User: The target is a DUF465 domain-containing protein from Polyangiaceae, possibly just one domain of it. Where does my nanobody sit?

Target sequence: MKQQVLSPRAFASIDTQEKLTLAEARHRELDARLQELGRRTYMTPDEQVEVVDLKKRKLLAKDEITSLRRNLAS

Starting nanobody: QVQLQESGGGLVQSGGSLRLSCAASRNIRPPIIMGWYRQAPGNQRELVASITDGLKPRYVDSVKGRFTISRDIAENTVYLQMNSLNPEDTAVYYCKGQTVTLRGVLAYWGKGTQVTVSS

Predicted starting complex, target first:
């Protein structure tokens, strides 16, 4: 069975508290991958590109967390 | 391959109790969120209760005080204890698991278990 990441429409329908919990988990996964790569003495060119992408995704996840927390507080 | 398997449904009289179980395959990471949804004929599937891997439960108002969600992390299993059942609780109950990857959120659904509450 092939597993697929939820579409933007399907994700938008998820409860706000659940979205926050999932965003916090994704931020931790991104951070863990970045820490793993940062422990390497050498990174391939592909891994160097991955680090840049992961940092961008981590920032986006943090912005999402901030937005969701604001929504839940109001 | 079956990733979530529900059990424990059946026929019960009004005022009765049932306990639903949902086992997640040992081949997948334990989901971040597991939950129970239900769908009665002619209705949309709706949330009943959910619980995080930190064991924080949430309930819809219509089941608060009657239903209890719990989770055994070691067995990768979630339970729904349903007390004081009434005919409006009659539905197919589905287990849902949600987890994350570097690319986004994954969701898994069970095939459902029928709960029928007679008056």
């Amino acid at each position: 069975m092939k597993q697929q990441v939820l579409s933007p429409r399907a994700f938008a329908s998820i409860d706000t508290q659940e979205k926050l919990t999932l965003a916090e988990a994704r931020h931790r996964e991104l951070d863990a991958r970045l820490q793993e790569l940062g422990r390497r003495t050498y990174m391939t060119p592909d891994e160097q590109v991955e680090v840049v992408d992961l940092k961008k995704r981590k920032l986006l996840a943090k912005d999402e967390i901030t937005s969701l927390r604001r929504n839940l507080a109001s | 391959q079956v990733q979530l398997q529900e059990s424990g449904g059946g026929l019960v009289q009004s005022g009765g109790s049932l306990r639903l179980s949902c086992a997640a395959s040992r081949n997948i990471r334990p989901p971040i969120i597991m939950g129970w949804y239900r769908q009665a004929p002619g209705n949309q599937r709706e949330l009943v209760a959910s619980i995080t891997d930190g064991l924080k439960p949430r309930y819809v108002d219509s089941v608060k005080g009657r239903f209890t969600i719990s989770r055994d992390i070691a067995e990768n299993t979630v339970y729904l204890q349903m007390n004081s059942l009434n005919p409006e609780d009659t539905a197919v109950y589905y287990c849902k698991g949600q987890t994350v990857t570097l690319r986004g959120v994954l969701a898994y659904w069970g095939k459902g278990t029928q709960v029928t509450v007679s008056s």

Reply: On a helical surface where target Leu22 and Ala25 lie among charged residues, including Glu18, Arg26, Glu29 and Arg33. All structures and binding changes here are computed predictions, not observations. Numbering is sequential along each chain, and mutations are always in the nanobody.

User: Do Arg29Tyr and Leu102Phe together preserve, improve or reduce binding?

Reply: They are predicted to reduce it. Originally, Arg29 in CDR1 forms a salt bridge with target Glu29, while Leu102 in CDR3 rests against target Glu29, Leu30 and Arg33. The variant has no reliable pose, so contacts cannot explain the loss.

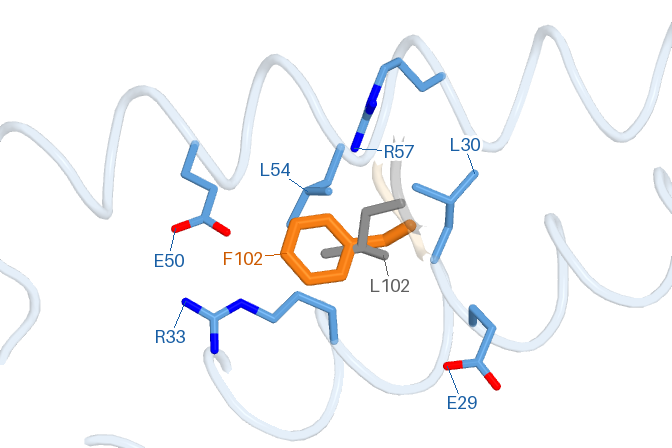
Leu102Phe near target Leu30, Arg33 and Leu54, with the old side chain gray, the new one orange and target residues blue. Each close-up shows one of several predicted models, with close polar atoms joined by dashes; the text goes by what most predictions agree on, which may be fewer bonds.

User: Does Arg29Tyr alone strengthen or weaken the complex?

Reply: Neither, in the prediction. The salt bridge goes and tyrosine finds no lasting partner, while nanobody Tyr37 gains a hydrogen bond to target Glu18. The bridge seems dispensable, and this mutation alone does not account for the previous loss. The starting design stays.

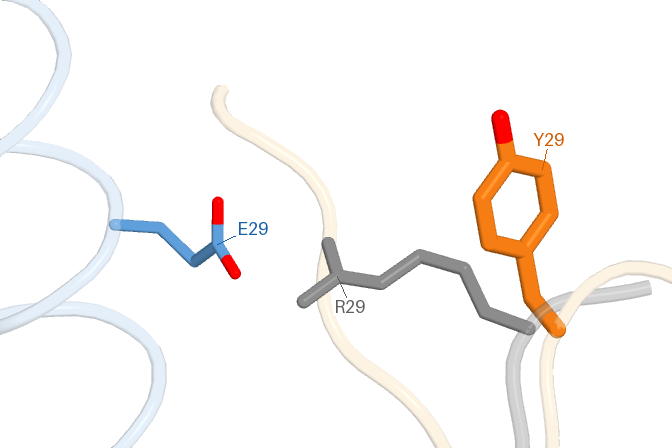
Arg29Tyr beside target Glu29.

User: Where does Val100Ile land relative to the best design so far?

Reply: Below it in predicted binding. This CDR3 residue keeps touching target Leu22, Ala25 and Arg26 and adds Glu29, but nanobody Leu102 loses its packing on target Glu29, Leu30 and Arg33. The extra methyl group may crowd its neighbour off the surface.

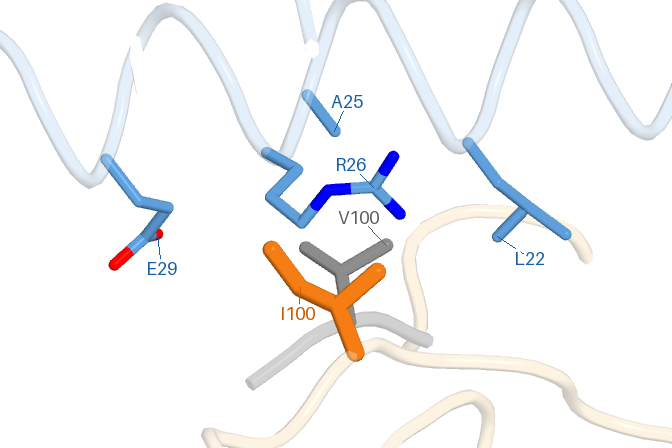
Val100Ile against target Leu22, Ala25, Arg26 and Glu29.

User: Ile32Val would impair recognition of the target. True?

Reply: Not true; predicted recognition improves. In CDR1, valine covers target Leu22 and Ala25 as isoleucine does, but the pose shifts. Nanobody Arg58 trades its salt bridge with target Asp15 for a hydrogen bond to Gln17, and some CDR3 contacts go. The smaller side chain may seat better against the helix. Val32 is carried forward.

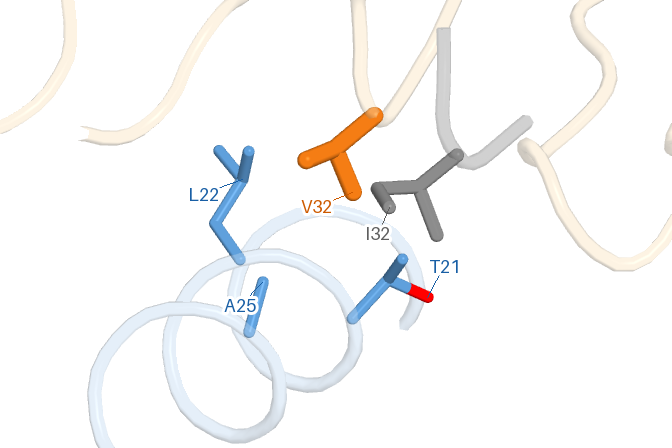
Ile32Val facing target Thr21, Leu22 and Ala25.

User: How does Val100Glu affect recognition?

Reply: It is predicted to suffer. Glutamate retains valine's contacts with target Ala25 and Arg26 and adds a salt bridge to Arg26, in a shifted pose. That pairing may not repay the cost of partly burying a charge.

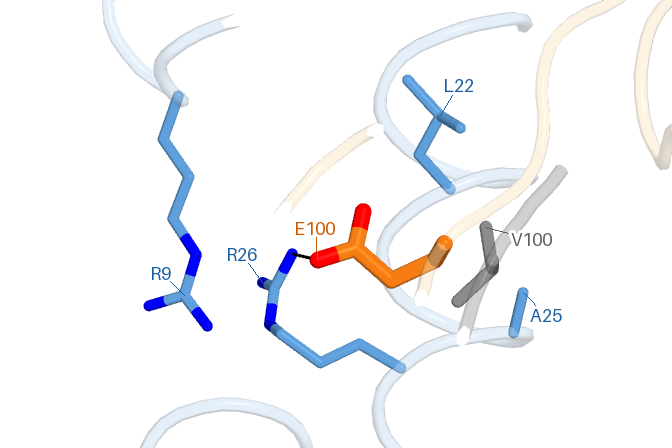
Val100Glu near target Ala25 and Arg26, with the old binder laid onto the new pose.

User: Is Val32Leu likely to strengthen binding?

Reply: No, it is expected to weaken it. Valine sits against target Leu22 and Ala25, whereas leucine only grazes them and Thr21. The pose moves, and nanobody Arg58 returns to target Asp15. Leucine branches farther from the backbone, which probably fits this spot poorly.

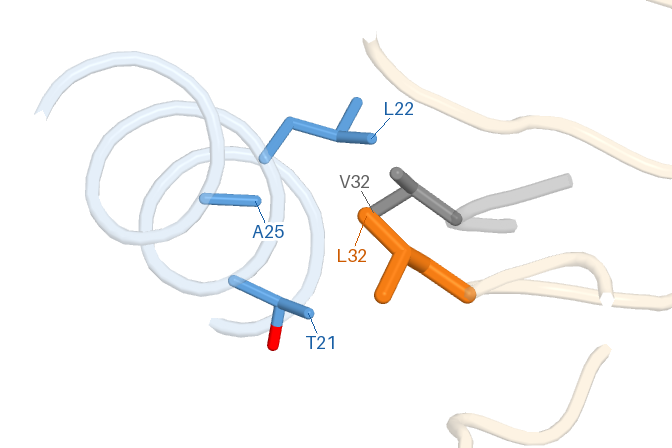
Val32Leu beside target Thr21, Leu22 and Ala25.

User: Is binding preserved, improved or reduced after Thr101Glu?

Reply: Preserved, by the prediction. This CDR3 threonine has no persistent target contact, and glutamate merely brushes target Arg26 and Glu29. The position seems too peripheral for the charge to matter, and Thr101 stays.

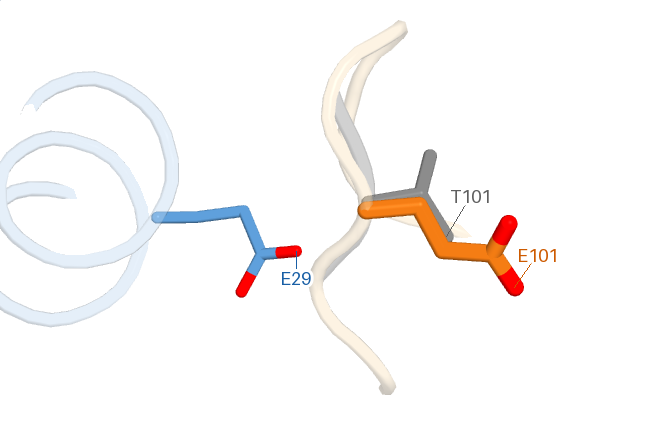
Thr101Glu near target Glu29.

User: Do Thr101Ala and Arg103Leu together strengthen or weaken the complex?

Reply: They weaken the modelled complex. Ala101 makes a faint new contact with target Arg26, and Leu103, like the arginine it replaces, only skims target Arg57. The pose shifts, but these marginal contacts do not explain the loss, and neither mutation can be singled out.

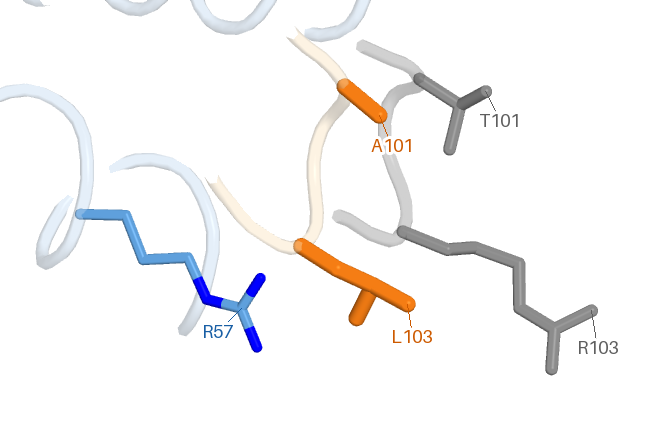
Thr101Ala and Arg103Leu, shown with target Arg57.

User: Where does Ile33Phe land against the best design so far?

Reply: Far below it in predicted binding. Isoleucine in CDR1 spans target Glu18, Thr21 and Leu22; phenylalanine keeps only Glu18. The rigid ring probably cannot nestle against the helix. New salt bridges, from nanobody Asp53 and Lys96 to target Arg28 and Glu18 respectively, do not compensate.

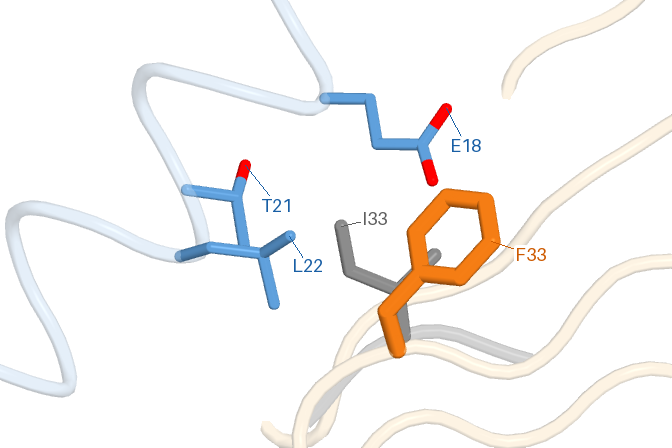
Ile33Phe facing target Glu18, Thr21 and Leu22.

User: Val32Met would impair recognition. True?

Reply: True, and the predicted loss is large. Valine's packing on target Leu22 and Ala25 gives way to a complex with no dependable pose. There are no new contacts to interpret, though the result fits a spot with little room for long side chains.

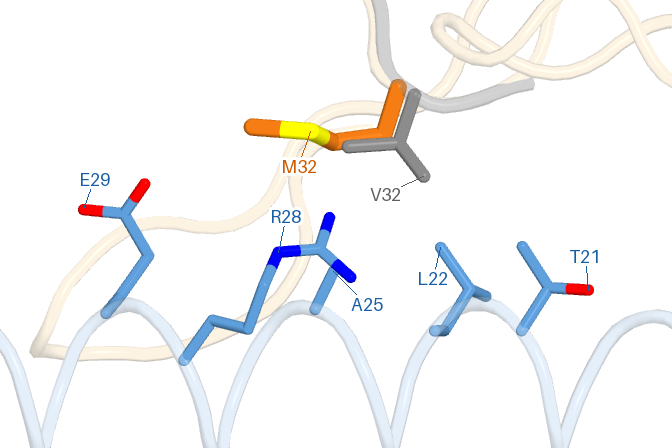
Val32Met near target Thr21, Leu22 and Ala25.

User: What do Thr101Ser and Leu102Met together do to recognition?

Reply: It suffers in the prediction. Position 101 remains out of contact. Leu102 packs against target Glu29, Leu30 and Arg33, with a backbone hydrogen bond to Arg57, whereas methionine only grazes Leu30 and Arg57 in a shifted pose. Losing that anchor plausibly outweighs polar contacts gained elsewhere, though the mutations are not separated.

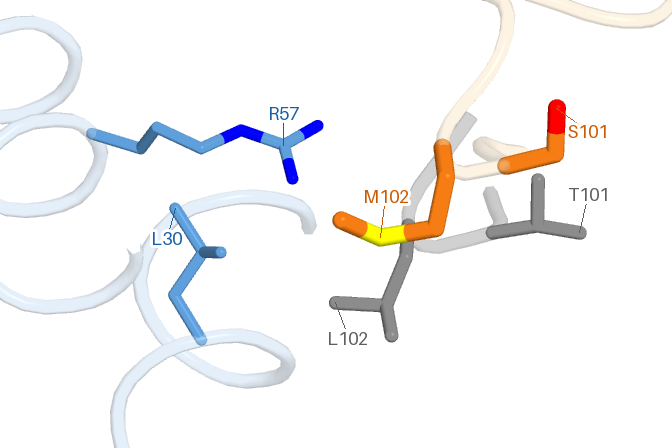
Leu102Met with Thr101Ser near target Leu30 and Arg57, with the old binder laid onto the new pose.

User: Is Arg58Asn likely to strengthen binding?

Reply: No, it is predicted to be about neutral. Arginine in CDR2 leans on target Gln17 and hydrogen-bonds to it; the shorter asparagine holds no regular contact, and the pose shifts. That interaction appears to contribute little overall. Arg58 stays.

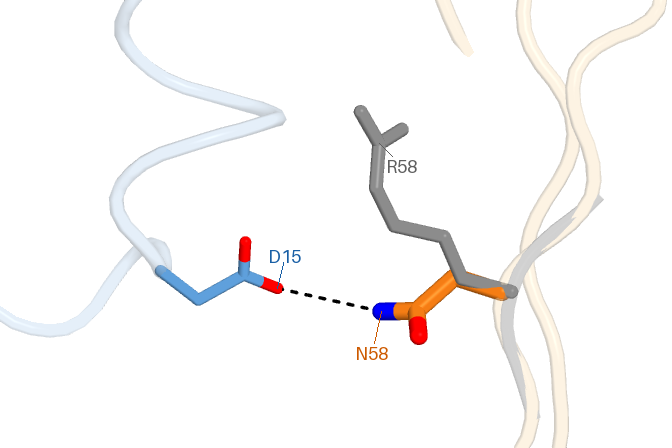
Arg58Asn near target Asp15, with the old binder laid onto the new pose.

User: Does Ile33Gln preserve, improve or reduce binding?

Reply: It reduces predicted binding. Glutamine touches and hydrogen-bonds to target Thr21 but gives up isoleucine's packing on Glu18 and Leu22. The pose moves, and the salt bridges seen with phenylalanine reappear. Both replacements suggest that a fitted hydrophobic side chain matters more here than added polar contacts.

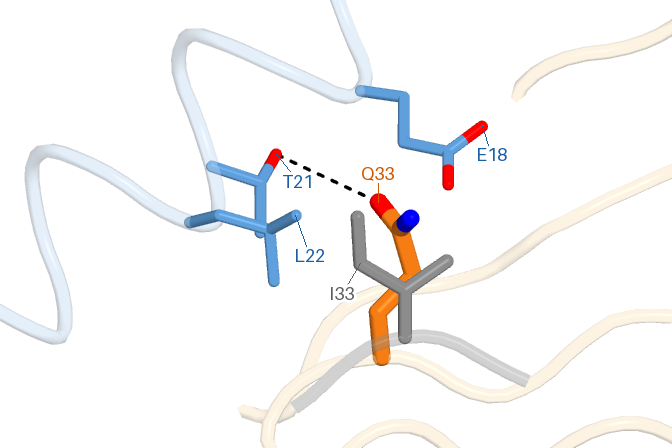
Ile33Gln beside target Glu18, Thr21 and Leu22.

User: Does Ser50Gln strengthen or weaken the complex?

Reply: It strengthens the modelled complex. Serine in CDR2 hydrogen-bonds to target Glu18, which glutamine only brushes. However, nanobody Gln98 gains a hydrogen bond to target Glu18, and nanobody Arg58 gains one to target Thr21, so the benefit may be indirect. Gln50 joins Val32 in the best design so far.

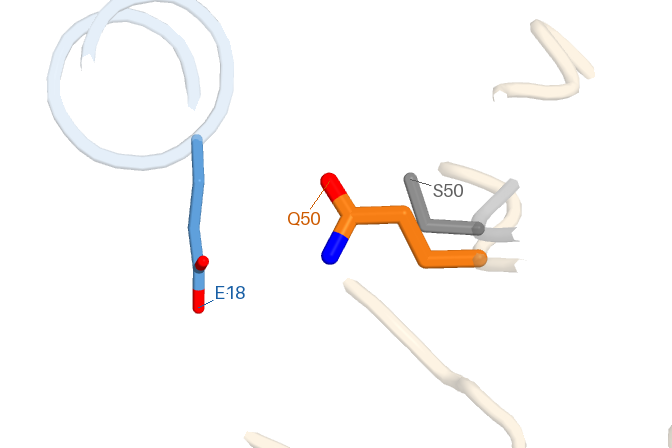
Ser50Gln beside target Glu18.

User: Where does Pro30Ser with Leu102Phe land?

Reply: Above the best design so far in predicted binding, so both are kept. Neither residue at CDR1 position 30 holds a target contact. Phe102 retains leucine's contacts and also reaches target Leu54, while nanobody Thr52 loses touch with target Thr21. The ring may fill the hydrophobic patch better, but serine could also help by relaxing its loop. Phe102's different showing in the first step suggests that context matters.

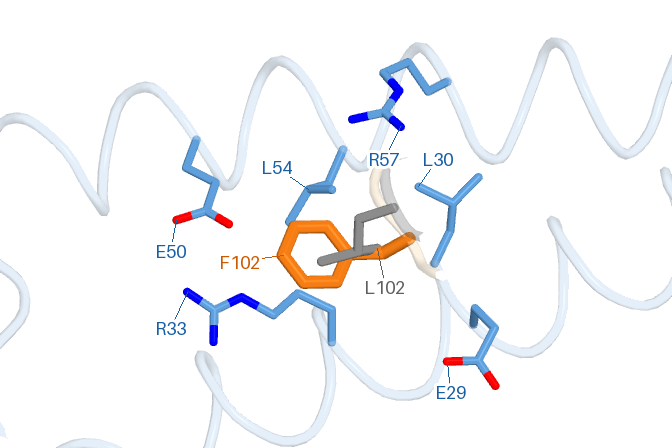
Leu102Phe among target Glu29, Leu30, Arg33, Leu54 and Arg57.

User: Arg29Asp with Phe102Arg would impair recognition. True?

Reply: True, according to the prediction. Asp29 loses the salt bridge to target Glu29. Arg102 keeps most of phenylalanine's contacts but loses target Leu54 and puts positive charge near target Arg33. Repulsion is a plausible cause, especially as the bridge seemed dispensable earlier, but neither mutation is isolated.

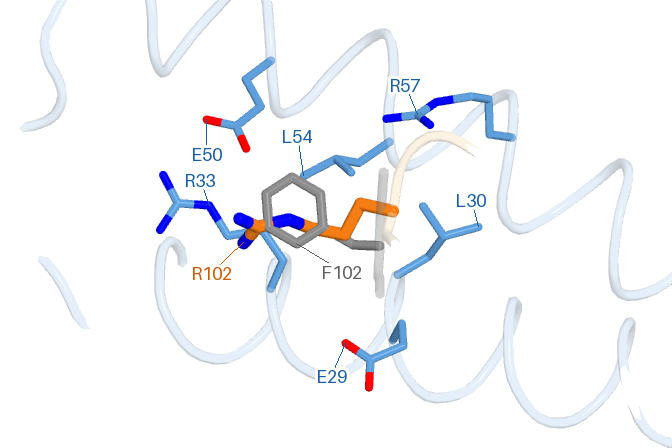
Phe102Arg near target Leu30, Arg33 and Leu54.

User: Which design is best overall?

Reply: The one with Pro30Ser, Ile32Val, Ser50Gln and Leu102Phe. Its predicted binding is far better than the starting design's, and its interface is modelled with confidence.

Final nanobody: QVQLQESGGGLVQSGGSLRLSCAASRNIRSPVIMGWYRQAPGNQRELVAQITDGLKPRYVDSVKGRFTISRDIAENTVYLQMNSLNPEDTAVYYCKGQTVTFRGVLAYWGKGTQVTVSS

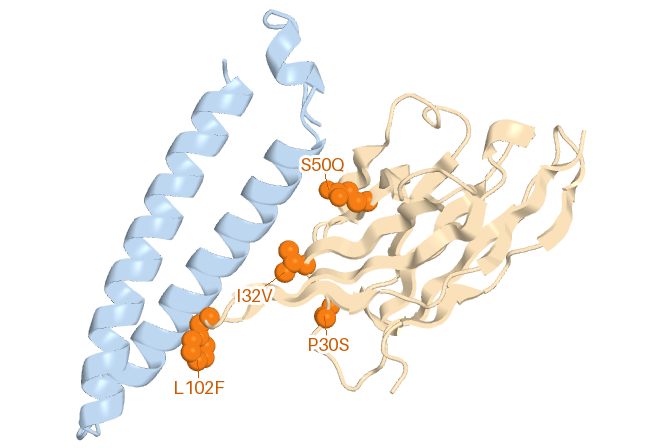
The final complex, with the target pale blue, the binder pale orange and side chains that differ from the start as orange spheres.

User: What does this target want from a binder?

Reply: The predictions favor compact, branched hydrophobic residues along the helix: nanobody Val32 over target Ala25, Ile33 across target Glu18, Thr21 and Leu22, and Val100 against target Ala25 and Arg26. At nanobody position 102 they favor a large hydrophobic residue, with phenylalanine, alongside Ser30, reaching target Leu30 and Leu54 while its backbone bonds to Arg57.

At nanobody position 50 they prefer glutamine, which in the final model touches target Ile14 and hydrogen-bonds to Glu18. Nanobody positions 29, 58 and 101 each tolerate the single replacement tried.

They argue against longer side chains at nanobody positions 32 and 100, an aromatic or polar residue at 33, and probably methionine or positive charge at 102. Above all, they discourage trading close hydrophobic packing for extra salt bridges.